# Mutating a minibinder against a barstar domain protein

The target is a barstar (barnase inhibitor) domain-containing protein from Pseudomonadota.

Target sequence: MMIVLDGLTISSEQEFHEKIAIAFSVTDFYGNNLNALWDLLSAGVERPIDLIWKDSESSQKDMGDSFSKIIKIFERTKQQDVSLGLEEKFNYYLE

Starting binder sequence: SFLLKRMTDKEKFRIFKLVVKGAKVVVRELAEEYGIEQEDFEDEEDFVQLVFEGLLEHEEYFSEIYSELSKLGFNYEEAREIILFGIKVQYMN

Co-folded model of the target and the binder:
Amino acid sequence: MMIVLDGLTISSEQEFHEKIAIAFSVTDFYGNNLNALWDLLSAGVERPIDLIWKDSESSQKDMGDSFSKIIKIFERTKQQDVSLGLEEKFNYYLE
Amino acid sequence: SFLLKRMTDKEKFRIFKLVVKGAKVVVRELAEEYGIEQEDFEDEEDFVQLVFEGLLEHEEYFSEIYSELSKLGFNYEEAREIILFGIKVQYMN
Repeated sequence: MMIVLDGLTISSEQEFHEKIAIAFSVTDFYGNNLNALWDLLSAGVERPIDLIWKDSESSQKDMGDSFSKIIKIFERTKQQDVSLGLEEKFNYYLE
Repeated sequence: SFLLKRMTDKEKFRIFKLVVKGAKVVVRELAEEYGIEQEDFEDEEDFVQLVFEGLLEHEEYFSEIYSELSKLGFNYEEAREIILFGIKVQYMN
């Protein structure tokens, strides 16, 4: 599964969560917060996942600490899959 | 771990989901009933061990996990190691 985020359209944590909920088709129950993101990515969605955040520097500039906290969750999810020894994993790319 | 190599990706993820399901119940109980949080522990492995002990007290969750691991050919000690590892993966950074 390939997920593409357009960083030029994501300037807040709320916008990020809206895009995530649409991308994973979970708009009916996604909590729109960092704990919900961790629950979703860690155990809620099947692998493989390639998440591409295009123009991520624009989002980073606008979102500040929220961007950093999201990236920590992405990295934690990636390392979880490595630790489990999965062949098909969650990976993310900042472009 | 050599034990994880005996499972396919789908089996690993299925077992991990079951472990996480049970562990979340225990962690919530620790916080709400006992005021115990992960950050209270200097050694995160002590927290993981406490969560495992709580899971043993939640027989429905533990039995579901162990039943699936037993079907995959793991004995109790092997299953225990896999469950502890799954808790570590979920809660240790």

Every structure and outcome here comes from computed predictions of the interface, not from measurement.

## Asp9 to Leu and Phe16 to Tyr

The complex between the target and this mutant is predicted to be far less tight than that of the starting binder, which remains the working design. Both positions lie in binder helix 2. Asp9 hydrogen-bonds to the backbone of target Glu87 and Glu88, while Phe16 rests on target Gln80 and Leu84. The mutant cannot be placed reliably. Leucine's side chain cannot form hydrogen bonds, which may contribute.

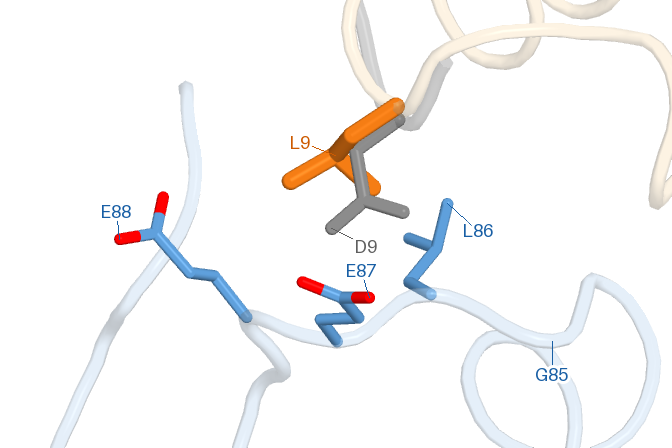
Asp9 to Leu, overlaid on the earlier design's pose, with the old side chain gray, the new one orange and target Gly85 through Glu88 blue. Each close-up shows one of several predicted models, with close polar atoms joined by dashes; some don't hold up in repeat predictions, and the text doesn't count them.

## Phe13 to Tyr and Phe16 to Gln

This mutant is expected to bind far less avidly than the working design and is dropped. Binder Phe13, also in helix 2, lies against target Ala43, Val45 and Arg47. Both mutations add polarity where phenyl rings meet the target, perhaps making burial more costly, but no dependable pose emerges to confirm this.

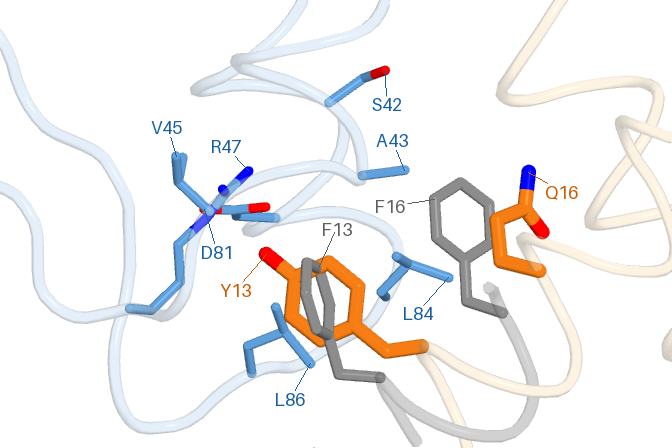
Phe13 to Tyr and Phe16 to Gln, with target residues including Ala43, Val45, Arg47 and Leu84.

## Asp9 to Ser and Phe16 to Tyr

With these mutations, the predicted association improves greatly, and the mutant becomes the working design. Binder Ser9 still touches target Leu86 and Glu87 and hydrogen-bonds to the Glu87 backbone. It gives up the bond to target Glu88 but removes a negative charge beside Glu87. Binder Tyr16 keeps the ring's packing and adds a hydrogen bond to target Gln80, while binder Phe13 gains contact with target Leu86.

Reduced repulsion and the new bond may both help. The first mutant also carries Tyr16, so that comparison isolates a preference for serine over leucine at position 9.

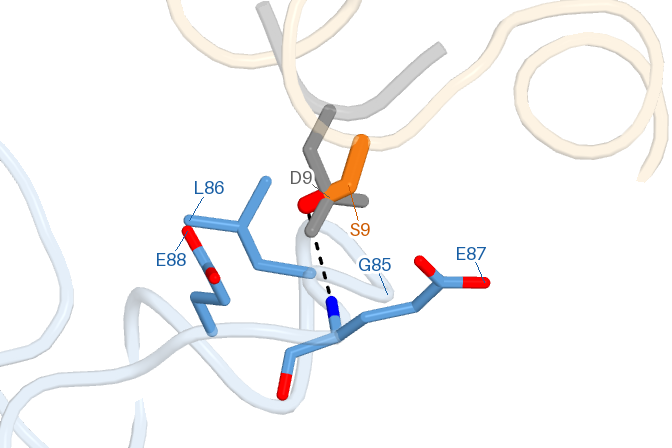
Asp9 to Ser, with target Gly85, Leu86, Glu87 and Glu88.

## Phe47 to Trp, Glu77 to Asp and Phe85 to Tyr

The modelled complex is about as tight as that of the working design, which is retained. Binder positions 47 and 77 make no lasting target contact. In helix 5, Tyr85 replaces packing against target Ser83 with a hydrogen bond to its backbone, apparently an even trade.

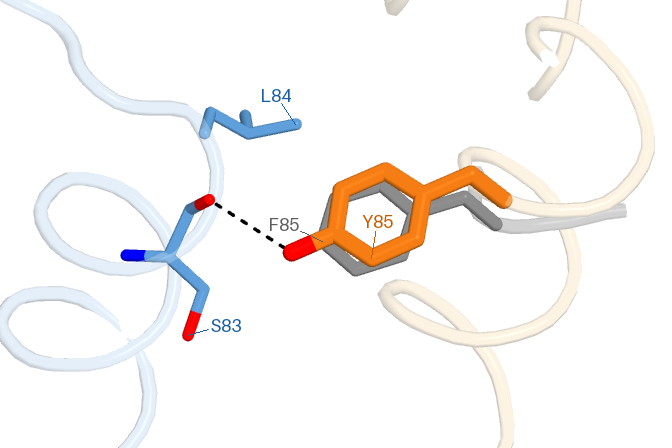
Phe85 to Tyr, with target Ser83 and Leu84.

## Glu77 to Asp and Gly86 to Met

This mutant is expected to bind much as the working design does and is not adopted. In binder helix 5, Met86 reaches target Leu84 where glycine offers no side chain, while binder Asp77 stays out of contact. An added nonpolar contact thus need not bring a net gain.

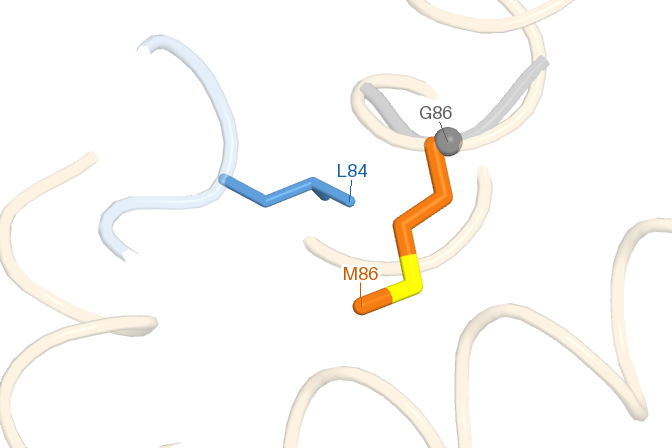
Gly86 to Met, with target Leu84.

## Gly86 to Met, Lys88 to Ala and Met92 to Ala

With this combination, the computed association improves, and all three mutations enter the working design. Binder Met86 again meets target Leu84, but positions 88 and 92 have no persistent target contact before or after. Alanine may favor the local helical structure. Since Met86 brings no gain alongside Asp77, it cannot take sole credit here.

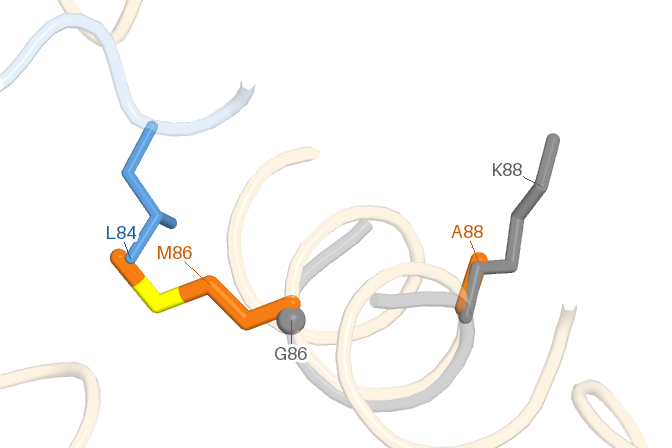
Gly86 to Met and Lys88 to Ala, with target Leu84.

## Leu4 to Thr, Phe85 to Gly and Val89 to Ala

The complex is predicted to be much less tight than the working design's, and the mutant is discarded. Leu4, in binder helix 1, packs against target Leu84, which threonine only grazes. Binder Gly85 loses an already faint contact, Ala89 no longer reaches target Gln80, and binder Met86 loses target Leu84. Together, the smaller side chains probably dismantle the nonpolar cover around that leucine.

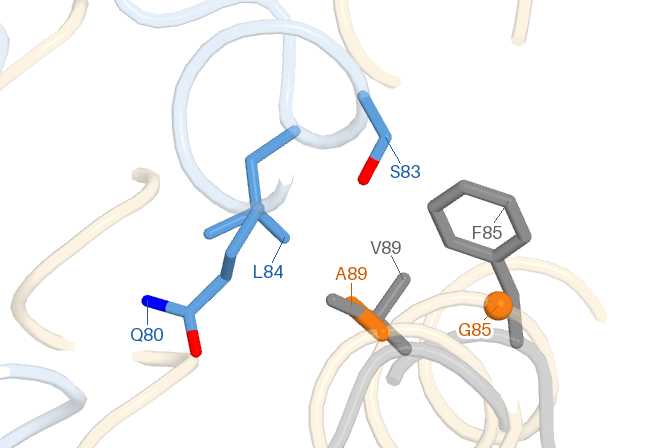
Val89 to Ala and Phe85 to Gly, with target Gln80, Ser83 and Leu84.

## Tyr16 to Ser and Tyr91 to Trp

This mutant is expected to bind far less avidly, so the working design stands. Binder Ser16 loses the packing and hydrogen bond with target Gln80 and scarcely reaches Leu84. Binder Trp91 loses a marginal contact with target Arg76. Elsewhere, binder Val20 and Val89 part from target Ala43 and Leu84, respectively. New hydrogen bonds from binder Lys12 and Gln90 apparently cannot make up for these losses.

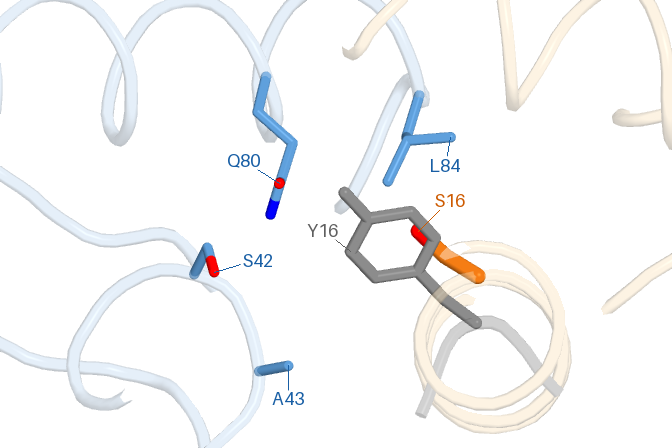
Tyr16 to Ser, with target Ser42, Ala43, Gln80 and Leu84.

## Lys12 to Tyr and Asn93 to Gln

With these mutations, the predicted association deteriorates sharply, and neither is kept. In the working design, Lys12 of helix 2 hydrogen-bonds to the backbone of target Gly85 and lies against Leu86. The binder's terminal Asn93 hydrogen-bonds to target Arg76. A rigid ring and a longer amide could upset these bonds, but the mutant's placement is too uncertain to tell.

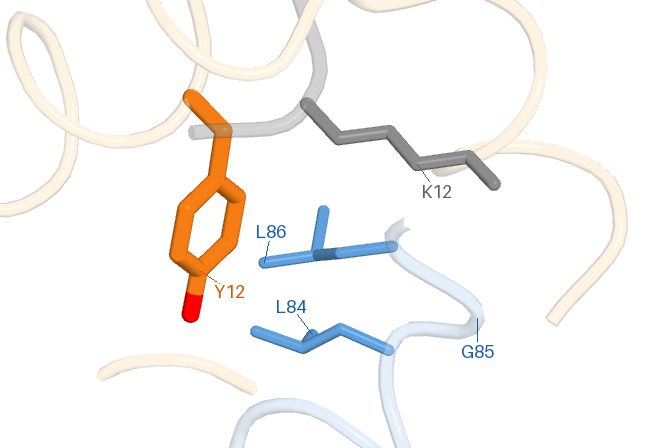
Lys12 to Tyr, with target Leu84, Gly85 and Leu86.

## Tyr16 to Met, Glu57 to Gly and Ala79 to Val

The modelled complex is far less tight than that of the working design, which stays. Binder Met16 preserves packing against target Gln80 and Leu84 but loses the hydrogen bond. Binder positions 57 and 79 have no stable target contact, yet glycine and valine could destabilize helices 3 and 5, so the missing bond is only one possible cause.

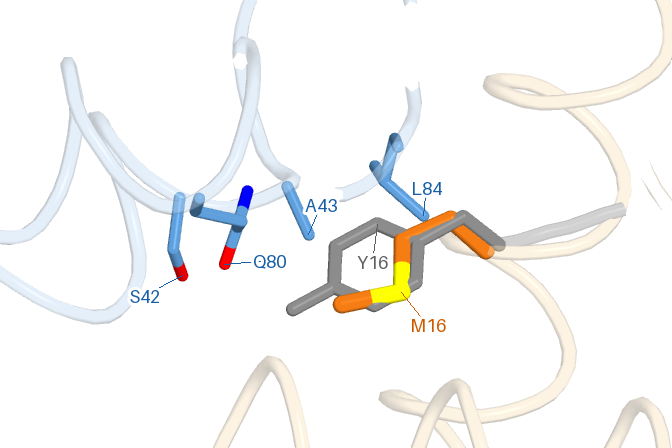
Tyr16 to Met, with target Ser42, Ala43, Gln80 and Leu84.

## Tyr16 to Met, Val89 to Tyr and Tyr91 to His

This mutant is predicted to bind much less avidly than the working design and is set aside. Binder Tyr16 and Val89 both rest on target Gln80 and Leu84, whereas binder Tyr91 is peripheral. Removing the hydroxyl at 16 and adding bulk at 89 may disrupt the shared patch, although no trustworthy pose is available.

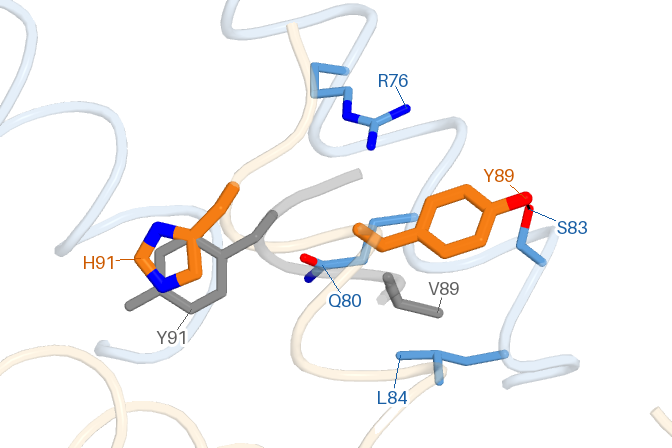
Val89 to Tyr and Tyr91 to His, with target Arg76, Gln80, Ser83 and Leu84.

## Ser9 to Asp, Lys17 to Thr and Val89 to Ala

With these mutations, the computed association deteriorates greatly, leaving the working design unchanged. Binder Asp9 regains its bond to the backbone of target Glu88 but puts negative charge near both Glu87 and Glu88. In binder helix 2, Thr17 loses lysine's salt bridge to target Glu46 and most of its contact with Ala43. Binder Ala89 only brushes the target. Poorer charge pairing and thinner packing may both contribute.

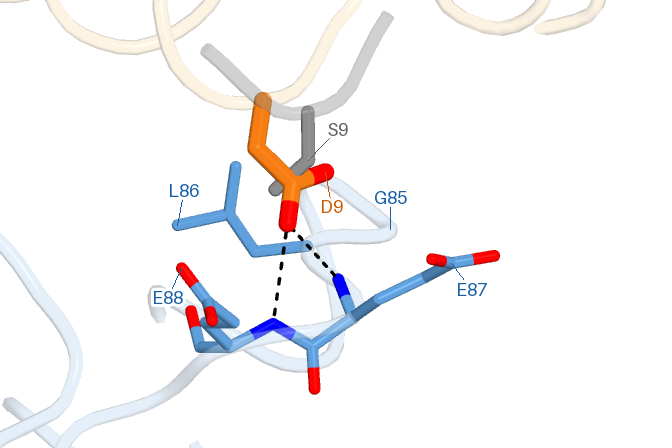
Ser9 to Asp, with target Gly85, Leu86, Glu87 and Glu88.

## Ser9 to Thr, Met86 to Trp and Tyr91 to Glu

The complex is predicted to be far less tight than the working design's, and the mutant is dropped. Threonine adds a branch where binder Ser9 meets target Leu86 and Glu87, and tryptophan adds bulk where binder Met86 meets target Leu84. Crowding is plausible, but no reliable pose shows it, and the new charge at binder position 91 may also matter.

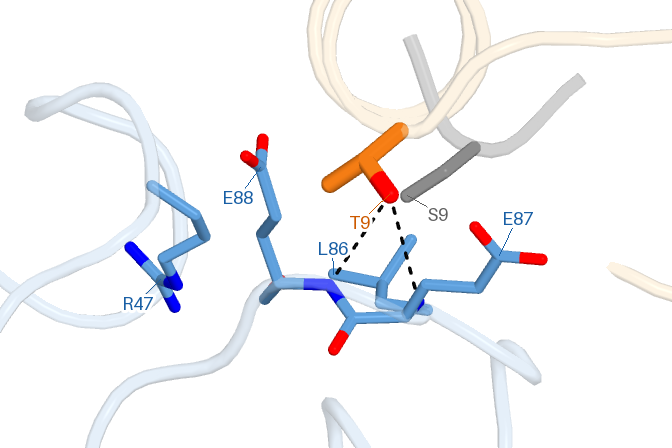
Ser9 to Thr, with target Arg47, Leu86, Glu87 and Glu88.

## Asn75 to Asp and Phe85 to Tyr

This mutant is expected to bind less avidly than the working design and is not kept. Binder Tyr85 again bonds to the backbone of target Ser83, while binder loop position 75 stays out of contact. The contacts do not explain the decline.

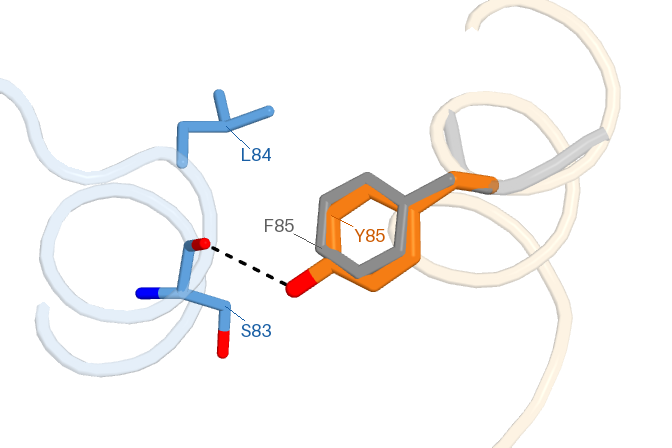
Phe85 to Tyr, with target Ser83 and Leu84.

## Ser9 to Leu, Phe13 to Glu and Gln90 to Asn

With this set, the predicted association deteriorates steeply, and the working design is retained. No clear pose emerges. Binder Leu9 lacks serine's hydroxyl, and Glu13 replaces a ring lying against target Arg47 and Leu86 with a charge. In binder helix 5, shortening Gln90 may cost its contact with target Trp38. Any of these could contribute.

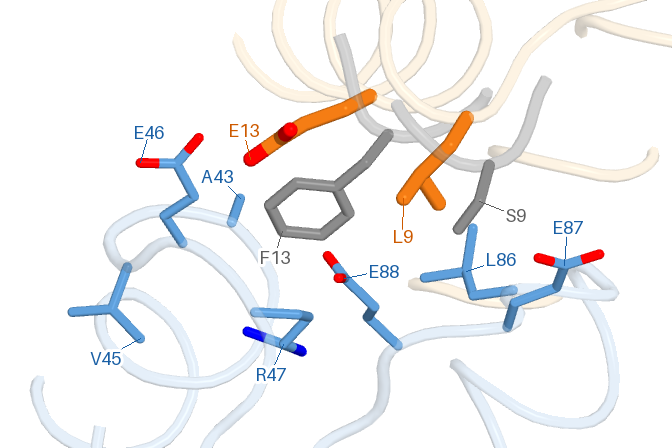
Phe13 to Glu and Ser9 to Leu, with target residues including Glu46, Arg47, Leu86 and Glu87.

## Thr8 to Asn and Glu33 to Lys

The modelled complex is about as tight as the working design's, and neither mutation is carried forward. Binder positions 8, in a loop, and 33, in helix 2, make no sustained target contact with either side chain, which fits the neutral result.

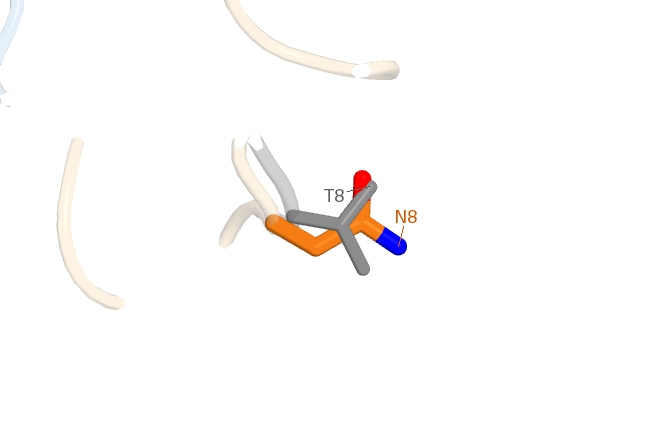
Thr8 to Asn, with no target residue close enough to be drawn.

## Lys12 to Thr and Tyr16 to Ser

This mutant is expected to bind far less avidly than the working design and is discarded. Binder Thr12 touches target Leu84 and Leu86 but loses the bond to the Gly85 backbone. Binder Ser16 again loses target Gln80, and binder Val20 and Val89 again part from target Ala43 and Leu84. This repetition suggests that the Tyr16 ring also supports neighboring contacts.

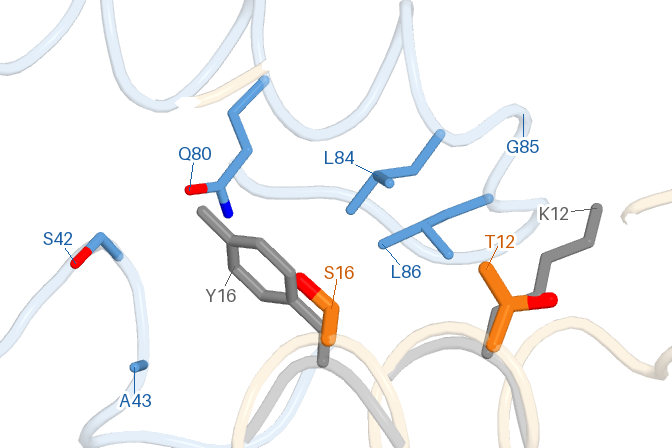
Lys12 to Thr and Tyr16 to Ser, with target residues including Gln80, Leu84, Gly85 and Leu86.

## The resulting design

The best design carries Asp9 to Ser, Phe16 to Tyr, Gly86 to Met, Lys88 to Ala and Met92 to Ala. It is predicted to bind far better than the starting binder, with a confidently modelled interface.

Final sequence: SFLLKRMTSKEKFRIYKLVVKGAKVVVRELAEEYGIEQEDFEDEEDFVQLVFEGLLEHEEYFSEIYSELSKLGFNYEEAREIILFMIAVQYAN

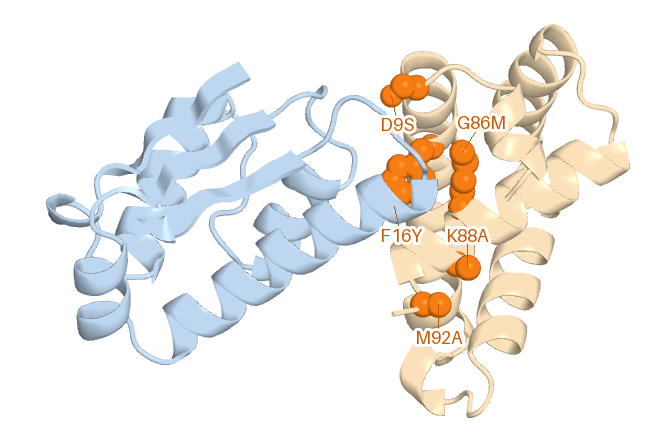
The whole final complex, with the target pale blue, the binder pale orange and side chains that differ from the start as orange spheres.

## What this target wants from a binder

The predictions favor nonpolar cover around target Leu84, supplied by binder Leu4, Tyr16, Met86 and Val89. Tyrosine suits position 16, probably because it combines ring packing with a hydrogen bond to target Gln80.

Along the target loop from Gly85 to Glu88, they favor a small, neutral hydrogen-bonding residue at binder position 9, lysine at 12 and a nonpolar ring at 13. Binder Lys17 pairs with target Glu46, while binder Val20, Gln90 and Asn93 engage target Ala43, Trp38 and Arg76, respectively.

The predictions disfavor bulk or negative charge at binder position 9, polar replacements at 13, loss of the ring at 16, replacement of Lys12 or Lys17, and shrinking or greatly enlarging the side chains around target Leu84. Because every mutant combines mutations, most of these preferences are inferences rather than isolated effects.